Biochemist: The target is the GTP-binding protein CIN4 from Saccharomyces cerevisiae: MGLLSIIRKQKLRDKEIRCLILGLDNSGKSTIVNKLLPKDEQNNDGIMPTVGFQIHSLMIKDVTISLWDIGGQRTLRPFWDNYFDKTQAMIWCIDVSLSMRFDETLQELKELINRDENRIGYECAVIVVLNKIDLVEDKSELHRRCLLVESELKCLFKPDIRIELVKCSGVTGEGIDNLRDRLVESCHFTQ

The starting minibinder is: GQRATVGDETLVMTVEAYRENGKIKVRLSAEFTKGGKTTPFSALLTADTLRLIEKAVRDAMKLIVKVFKFRISPRDFEKLYQGVIRDLKAALAQ

The two are predicted to dock like this:
Amino acid sequence: MGLLSIIRKQKLRDKEIRCLILGLDNSGKSTIVNKLLPKDEQNNDGIMPTVGFQIHSLMIKDVTISLWDIGGQRTLRPFWDNYFDKTQAMIWCIDVSLSMRFDETLQELKELINRDENRIGYECAVIVVLNKIDLVEDKSELHRRCLLVESELKCLFKPDIRIELVKCSGVTGEGIDNLRDRLVESCHFTQ
Amino acid sequence: GQRATVGDETLVMTVEAYRENGKIKVRLSAEFTKGGKTTPFSALLTADTLRLIEKAVRDAMKLIVKVFKFRISPRDFEKLYQGVIRDLKAALAQ
């Protein structure tokens, strides 16, 4: 049994995936986190610590996901490189109702990619959540905004990197089951 | 709470823990003091089992130490962590 086989067996036994949820302030990260919780644990009061972060151990389709919600603490961004070494998935939340912030959120994501270009999109899966779709009532405009973001993301990443895009509303719950599926698929621990 | 001191730096860790809906919920509160200034920091942790919550506490404490650049040795970190876990288990037993 070689080293790679030993590593694969350890990953199967652990069955715990570390996931970071990031994005600009007010991108709706906390509502997405709340909707990922089991329904009996969901709370409209989703109160975040004023000077902290949250870690949730979530069970989704027999996979344990350790979800780190640290995006409300901008001072933590310089330290998150240390978390990518052990992180299998990253969720980047974009508020599609605020198209004036698209350049800002994509610039922050670009800066993140440049700090760890060897892992993001390879060992660390990328899931971009296009959040707050319920706030864009004109469906043609919503489609246009999503296509714009998708186009810009293709410029940020090399062609061989996969980026999963998921349209969500943390308020209505639309797209959350799709997000759960993408999180489970990002694990790659059974291959 | 549990306390570690290195030079003029002090980290105090307190924990509140309870079971709710078959889950373990923890509020981990930190206070870091350096140069007479005390900075609070906290984490909210949720897990199904004691084993998972212990892992989450360790991960949260590692992040807290890095955020404050607290110069704690690995040995002293482990002592602090074990103290926090004792407090957590005591709170759950009530």
């Amino acid at each position: 049994m070689g080293l790679l086989s030993i590593i694969r067996k350890q990953k199967l036994r652990d069955k715990e995936i570390r996931c970071l949820i990031l994005g600009l302030d007010n991108s709706g990260k906390s509502t997405i986190v709340n909707k990922l919780l089991p329904k009996d644990e969901q709370n409209n009061d989703g109160i975040m610590p004023t000077v902290g972060f949250q870690i949730h151990s979530l069970m989704i389709k027999d996979v344990t996901i350790s979800l780190w919600d640290i995006g409300g603490q901008r001072t933590l961004r310089p330290f998150w490189d240390n978390y990518f070494d052990k992180t299998q998935a990253m969720i980047w939340c974009i508020d599609v109702s605020l198209s004036m912030r698209f350049d800002e959120t994509l610039q922050e994501l670009k800066e993140l990619i440049n700090r760890d270009e060897n892992r993001i999109g390879y060992e660390c899966a990328v899931i971009v959540v296009l959040n707050k779709i319920d706030l864009v009532e004109d469906k043609s405009e919503l489609h246009r905004r999503c296509l714009l973001v998708e186009s810009e993301l293709k410029c940020l990443f090399k062609p061989d990197i996969r980026i999963e895009l998921v349209k969500c509303s943390g308020v209505t719950g639309e797209g959350i089951d799709n997000l759960r599926d993408r999180l489970v698929e990002s694990c790659h621990f059974t291959q | 709470g549990q306390r570690a001191t290195v030079g003029d730096e002090t980290l105090v860790m307190t924990v509140e823990a309870y079971r709710e809906n078959g889950k373990i919920k923890v509020r981990l509160s930190a206070e870091f003091t350096k140069g007479g200034k005390t900075t609070p920091f906290s984490a909210l942790l949720t897990a199904d089992t004691l084993r998972l919550i212990e892992k989450a506490v360790r991960d949260a404490m590692k992040l807290i130490v890095k955020v404050f650049k607290f110069r704690i040795s690995p040995r002293d970190f482990e002592k602090l962590y074990q103290g926090v876990i004792r407090d957590l288990k005591a709170a759950l037993a009530q």

Structural biologist: All structures and outcomes here are computed rather than measured, with each effect resting on a prediction model's assessment of the interface.

Biochemist: What does Leu52Asp/Ala60His, in the binder's first helix, do?

Structural biologist: The modelled interface deteriorates sharply. In the starting binder, Leu52 rests against target Glu16 and Ala60 against target Phe53. The mutant cannot be placed reliably, so there are no new contacts to interpret, and neither swap can be singled out.

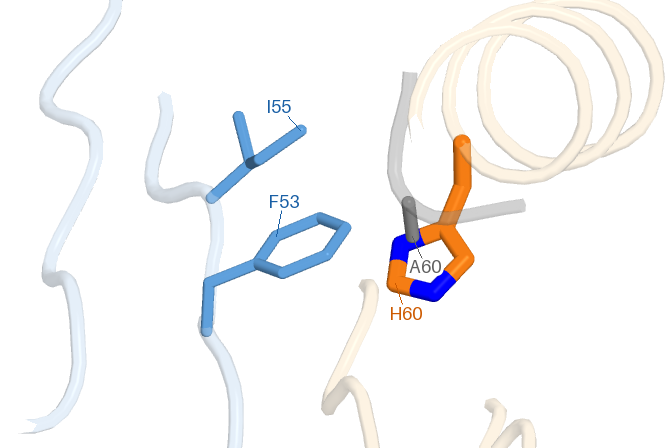
Ala60His beside target Phe53 and Ile55, with the old side chain gray, the new one orange and target residues blue. Each close-up shows one of several predicted models, with close polar atoms joined by dashes; the text goes by what most predictions agree on, which may be fewer bonds.

Biochemist: And Phe41Gln/Ser42Val, in the fourth strand?

Structural biologist: The modelled interaction gets much stronger, making this the parent sequence. Binder Phe41 touches target Val51, Gly52, Phe53 and Leu76, whereas Gln41 touches only Phe53. Binder Val42 keeps serine's backbone hydrogen bond to target Phe53 but loses the one to Val51. These thinner contacts don't explain the gain, and either swap could be responsible.

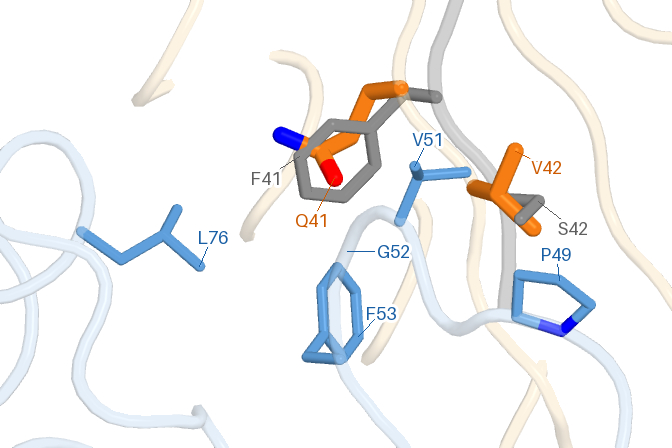
Phe41Gln/Ser42Val with target Pro49, Val51, Gly52, Phe53 and Leu76.

Biochemist: How does Ala60Trp fare in the helix?

Structural biologist: It is predicted to diminish binding greatly. Alanine touches only target Phe53, while tryptophan also reaches Ile55 and Trp68. But the binder shifts, and its Ala43 leaves target Phe53, suggesting that there is room for only a small side chain.

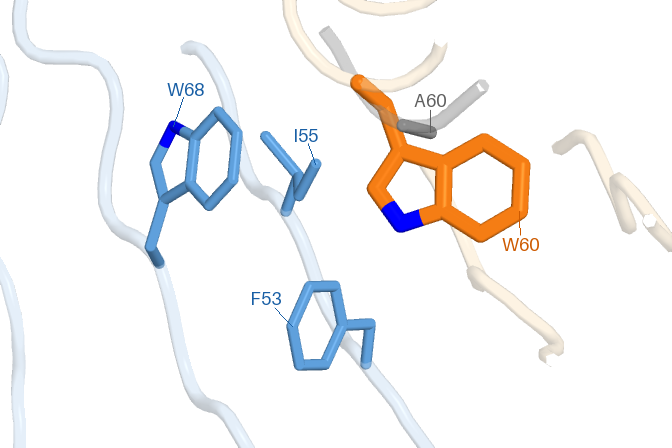
Ala60Trp with target Phe53, Ile55 and Trp68.

Biochemist: What about Asn21Arg/Asp59Leu, in a loop and the helix?

Structural biologist: The modelled interface deteriorates substantially. Binder Asn21 only grazes target Asp40 and Glu41, whereas Arg21 forms a salt bridge with Asp40. Binder Leu59 still touches target Trp68 but cannot keep aspartate's salt bridge to Arg18. Backbone bonds to target Phe53 also disappear. This pair doesn't separate the two effects.

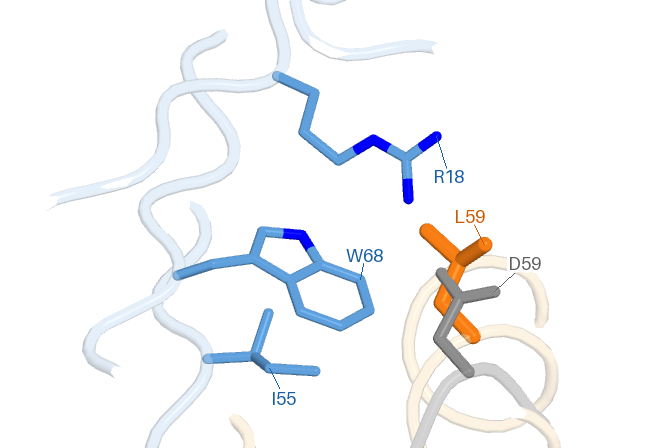
Asp59Leu with target Arg18, Ile55 and Trp68.

Biochemist: What happens with Leu52His in the helix?

Structural biologist: The modelled interface improves slightly, and the swap joins the parent sequence. Histidine lies against target Thr64, as leucine does in the preceding parent sequence. Elsewhere, binder Leu63 picks up target Trp68 while other contacts lapse, so the cause is unclear.

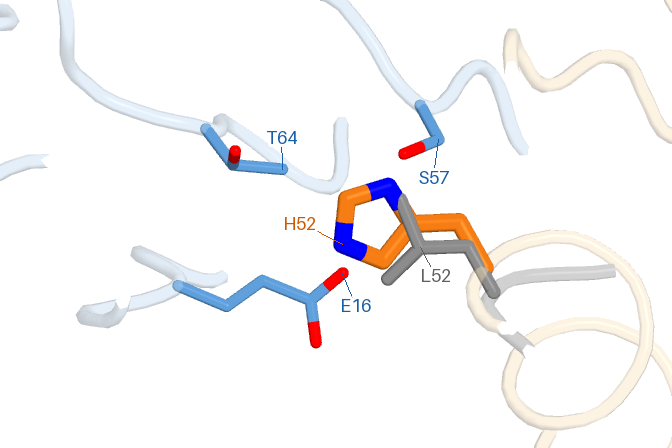
Leu52His with target Glu16, Ser57 and Thr64.

Biochemist: And Asp59Leu by itself?

Structural biologist: The modelled interaction gets much weaker. Leucine touches target Trp68 and Tyr83, but the salt bridge to target Arg18 goes, as does binder Val42's backbone bond to target Phe53. An acidic side chain probably suits this spot near the arginine better than a greasy one.

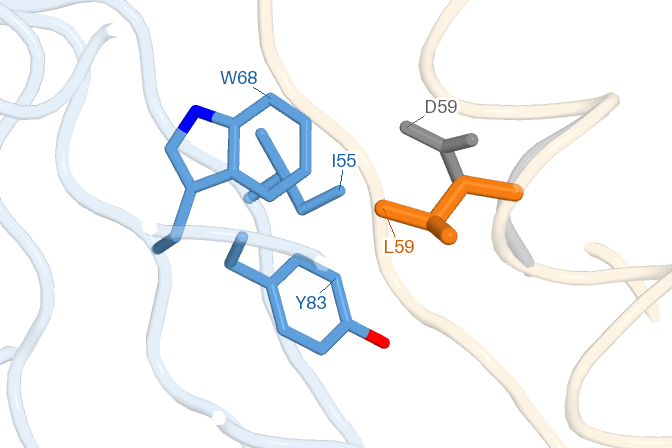
Asp59Leu with target Ile55, Trp68 and Tyr83, the old binder overlaid on the new pose.

Biochemist: Further along the helix, what does Val67Ile do?

Structural biologist: Predicted binding is essentially unchanged, so valine stays. The side chain trades target Phe79 for Leu76, and one hydrophobic contact may simply substitute for another.

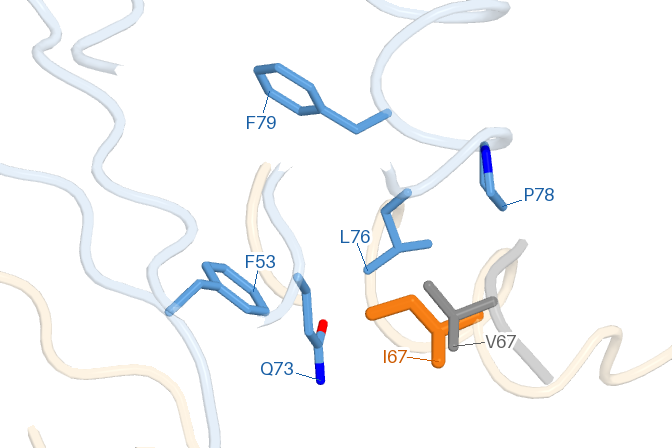
Val67Ile with target Phe53, Gln73, Leu76, Pro78 and Phe79.

Biochemist: And Leu63Val, one helical turn earlier?

Structural biologist: It is predicted to boost binding, giving a new parent sequence. Like leucine, valine sits against target Phe53, Trp68 and Tyr83. Binder Gln41 gains a hydrogen bond to target Tyr83, and binder Val67 reaches target Asn82, so the shorter side chain may let the helix settle against this aromatic patch. Binder Asp59 loses its salt bridge to target Arg18, so that bridge alone may not explain aspartate's value.

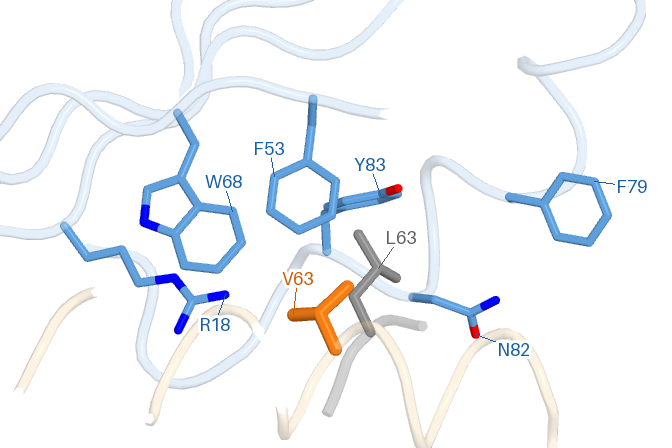
Leu63Val with target Arg18, Phe53, Trp68, Phe79, Asn82 and Tyr83.

Biochemist: How does Lys66Gln, also in the helix, compare?

Structural biologist: The modelled interface deteriorates. Lysine lies against target Asn82 and hydrogen-bonds to its backbone, whereas glutamine meets target Phe79 instead. The bond from binder Gln41 to target Tyr83 goes too. Lysine's longer reach may help hold this region in place.

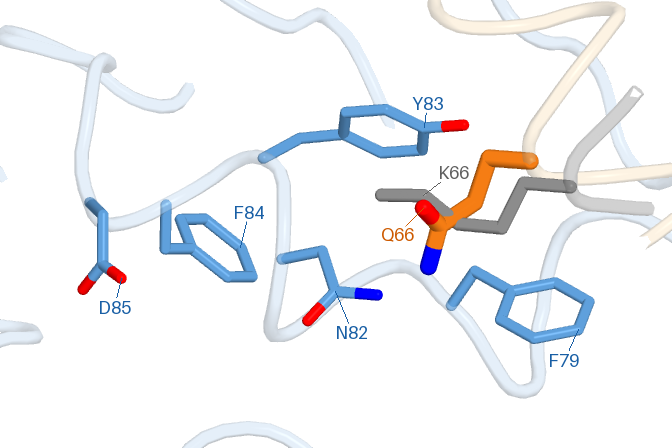
Lys66Gln with target Phe79, Asn82, Tyr83, Phe84 and Asp85.

Biochemist: What about the mutant Lys23Asn/Val67Trp, in the third strand and the helix?

Structural biologist: Here the modelled interaction gets weaker. Binder Lys23's salt bridge to target Glu41 becomes a hydrogen bond from asparagine. Binder Val67 touches target Phe79, Asn82 and Tyr83, but the bulkier tryptophan keeps only Phe79. Either loss could matter.

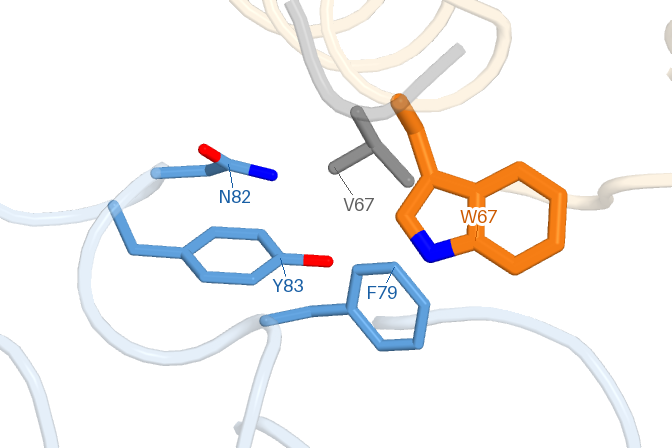
Val67Trp with target Phe79, Asn82 and Tyr83.

Biochemist: And Lys23His?

Structural biologist: The modelled interaction holds about steady, and lysine stays. Histidine gives up the salt bridge but touches target Pro38 and Glu41 and hydrogen-bonds to Asp40. Binder Lys25 now pairs with target Glu41, which may compensate.

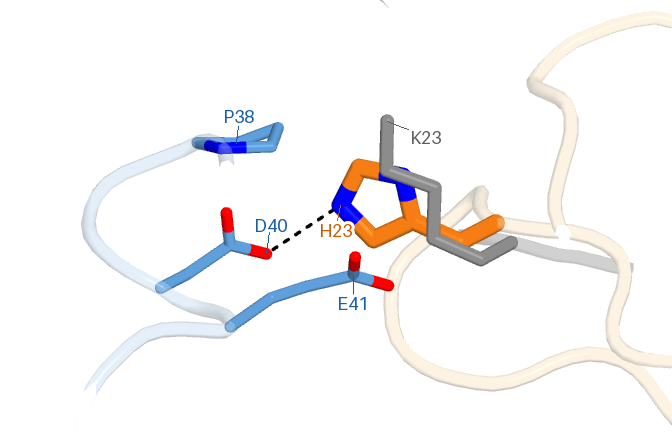
Lys23His with target Pro38, Asp40 and Glu41.

Biochemist: In the fourth strand, what does Leu44Glu do?

Structural biologist: It makes little difference to predicted binding and isn't carried forward. Leucine's packing against target Pro49 and Gln54 gives way to a hydrogen bond with Gln54. The backbone bonds to target Phe53 and Ile55 persist, and they may matter more here than the side chain.

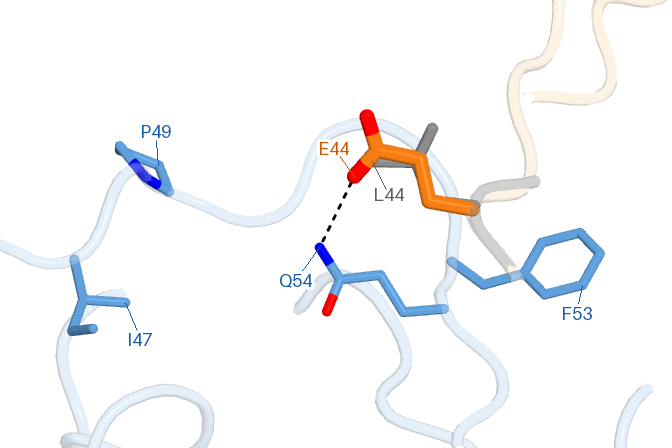
Leu44Glu with target Ile47, Pro49, Phe53 and Gln54.

Biochemist: And Gln41Tyr on the same strand?

Structural biologist: That swap is predicted to diminish binding. Tyrosine keeps glutamine's contact with target Phe53 and hydrogen bond to Tyr83, and adds Val51 and Gly52. However, binder Pro40 loses target Val51, so the ring may get in its neighbour's way.

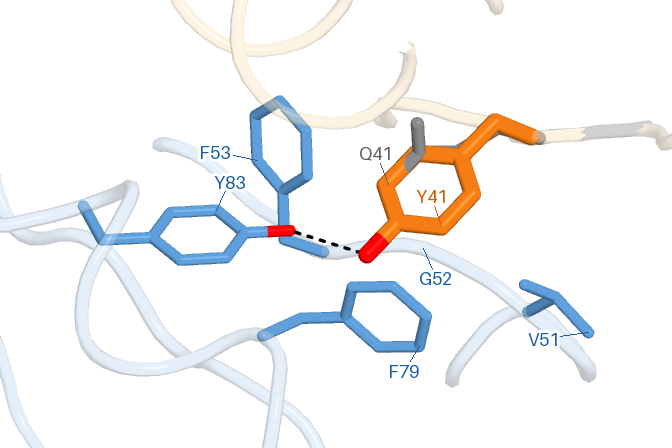
Gln41Tyr with target Val51, Gly52, Phe53, Phe79 and Tyr83.

Biochemist: How does Gln41Phe/Asp59Leu fare?

Structural biologist: The modelled interface deteriorates severely. Binder Phe41 touches target Val51 and Gly52 but loses glutamine's links to Phe53 and Tyr83. Binder Leu59 keeps target Trp68 and adds Tyr83, with no salt bridge to lose this time. The result agrees with the single swaps at these positions, though the blame cannot be divided.

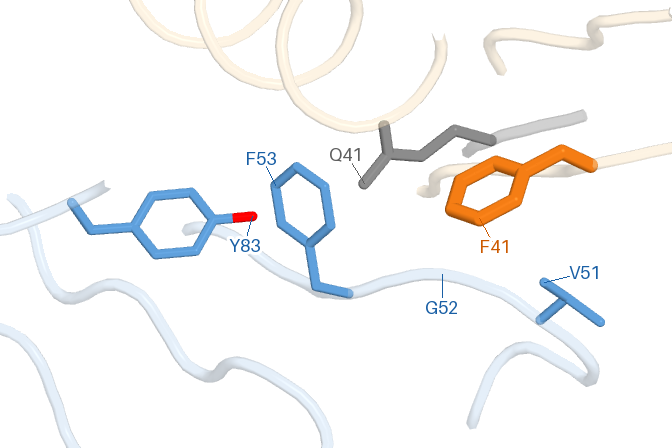
Gln41Phe with target Val51, Gly52, Phe53 and Tyr83.

Biochemist: Which sequence ranks highest overall?

Structural biologist: The one carrying Phe41Gln/Ser42Val/Leu52His/Leu63Val, whose confidently modelled interface improves greatly on the start: GQRATVGDETLVMTVEAYRENGKIKVRLSAEFTKGGKTTPQVALLTADTLRHIEKAVRDAMKVIVKVFKFRISPRDFEKLYQGVIRDLKAALAQ

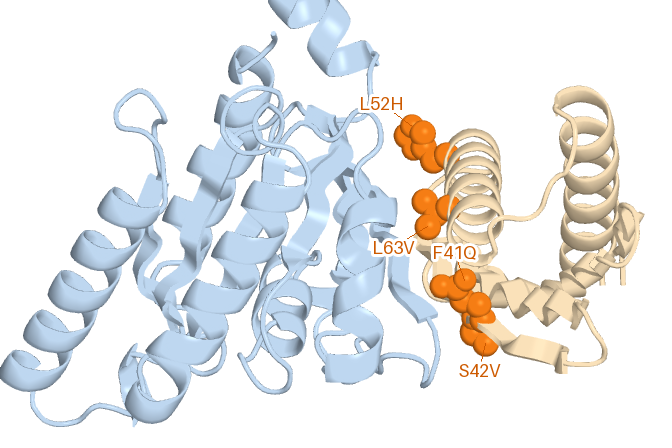
The whole final complex, with the target pale blue, the binder pale orange and the side chains that differ from the start as orange spheres.

Biochemist: What does this target want from a binder?

Structural biologist: The predictions favor a strand whose residues 42, 44 and 46 pair with the backbone of target Val51, Phe53, Ile55 and Ser57. Beside it, they favor compact hydrophobic side chains on the helix, with binder Ala60, Val63, Ile64 and Val67 covering the aromatic patch of target Phe53, Trp68, Phe79 and Tyr83.

Around that patch they favor polar binder residues: Gln41 bonding to target Tyr83, Lys66 reaching target Asn82, and aspartate at 59. Histidine has a slight edge at binder position 52, while histidine at 23, glutamate at 44 and isoleucine at 67 are tolerated. The predictions argue against bulk at 60, leucine at 59, glutamine at 66 and an aromatic ring at 41, even where the new side chain touches more of the target.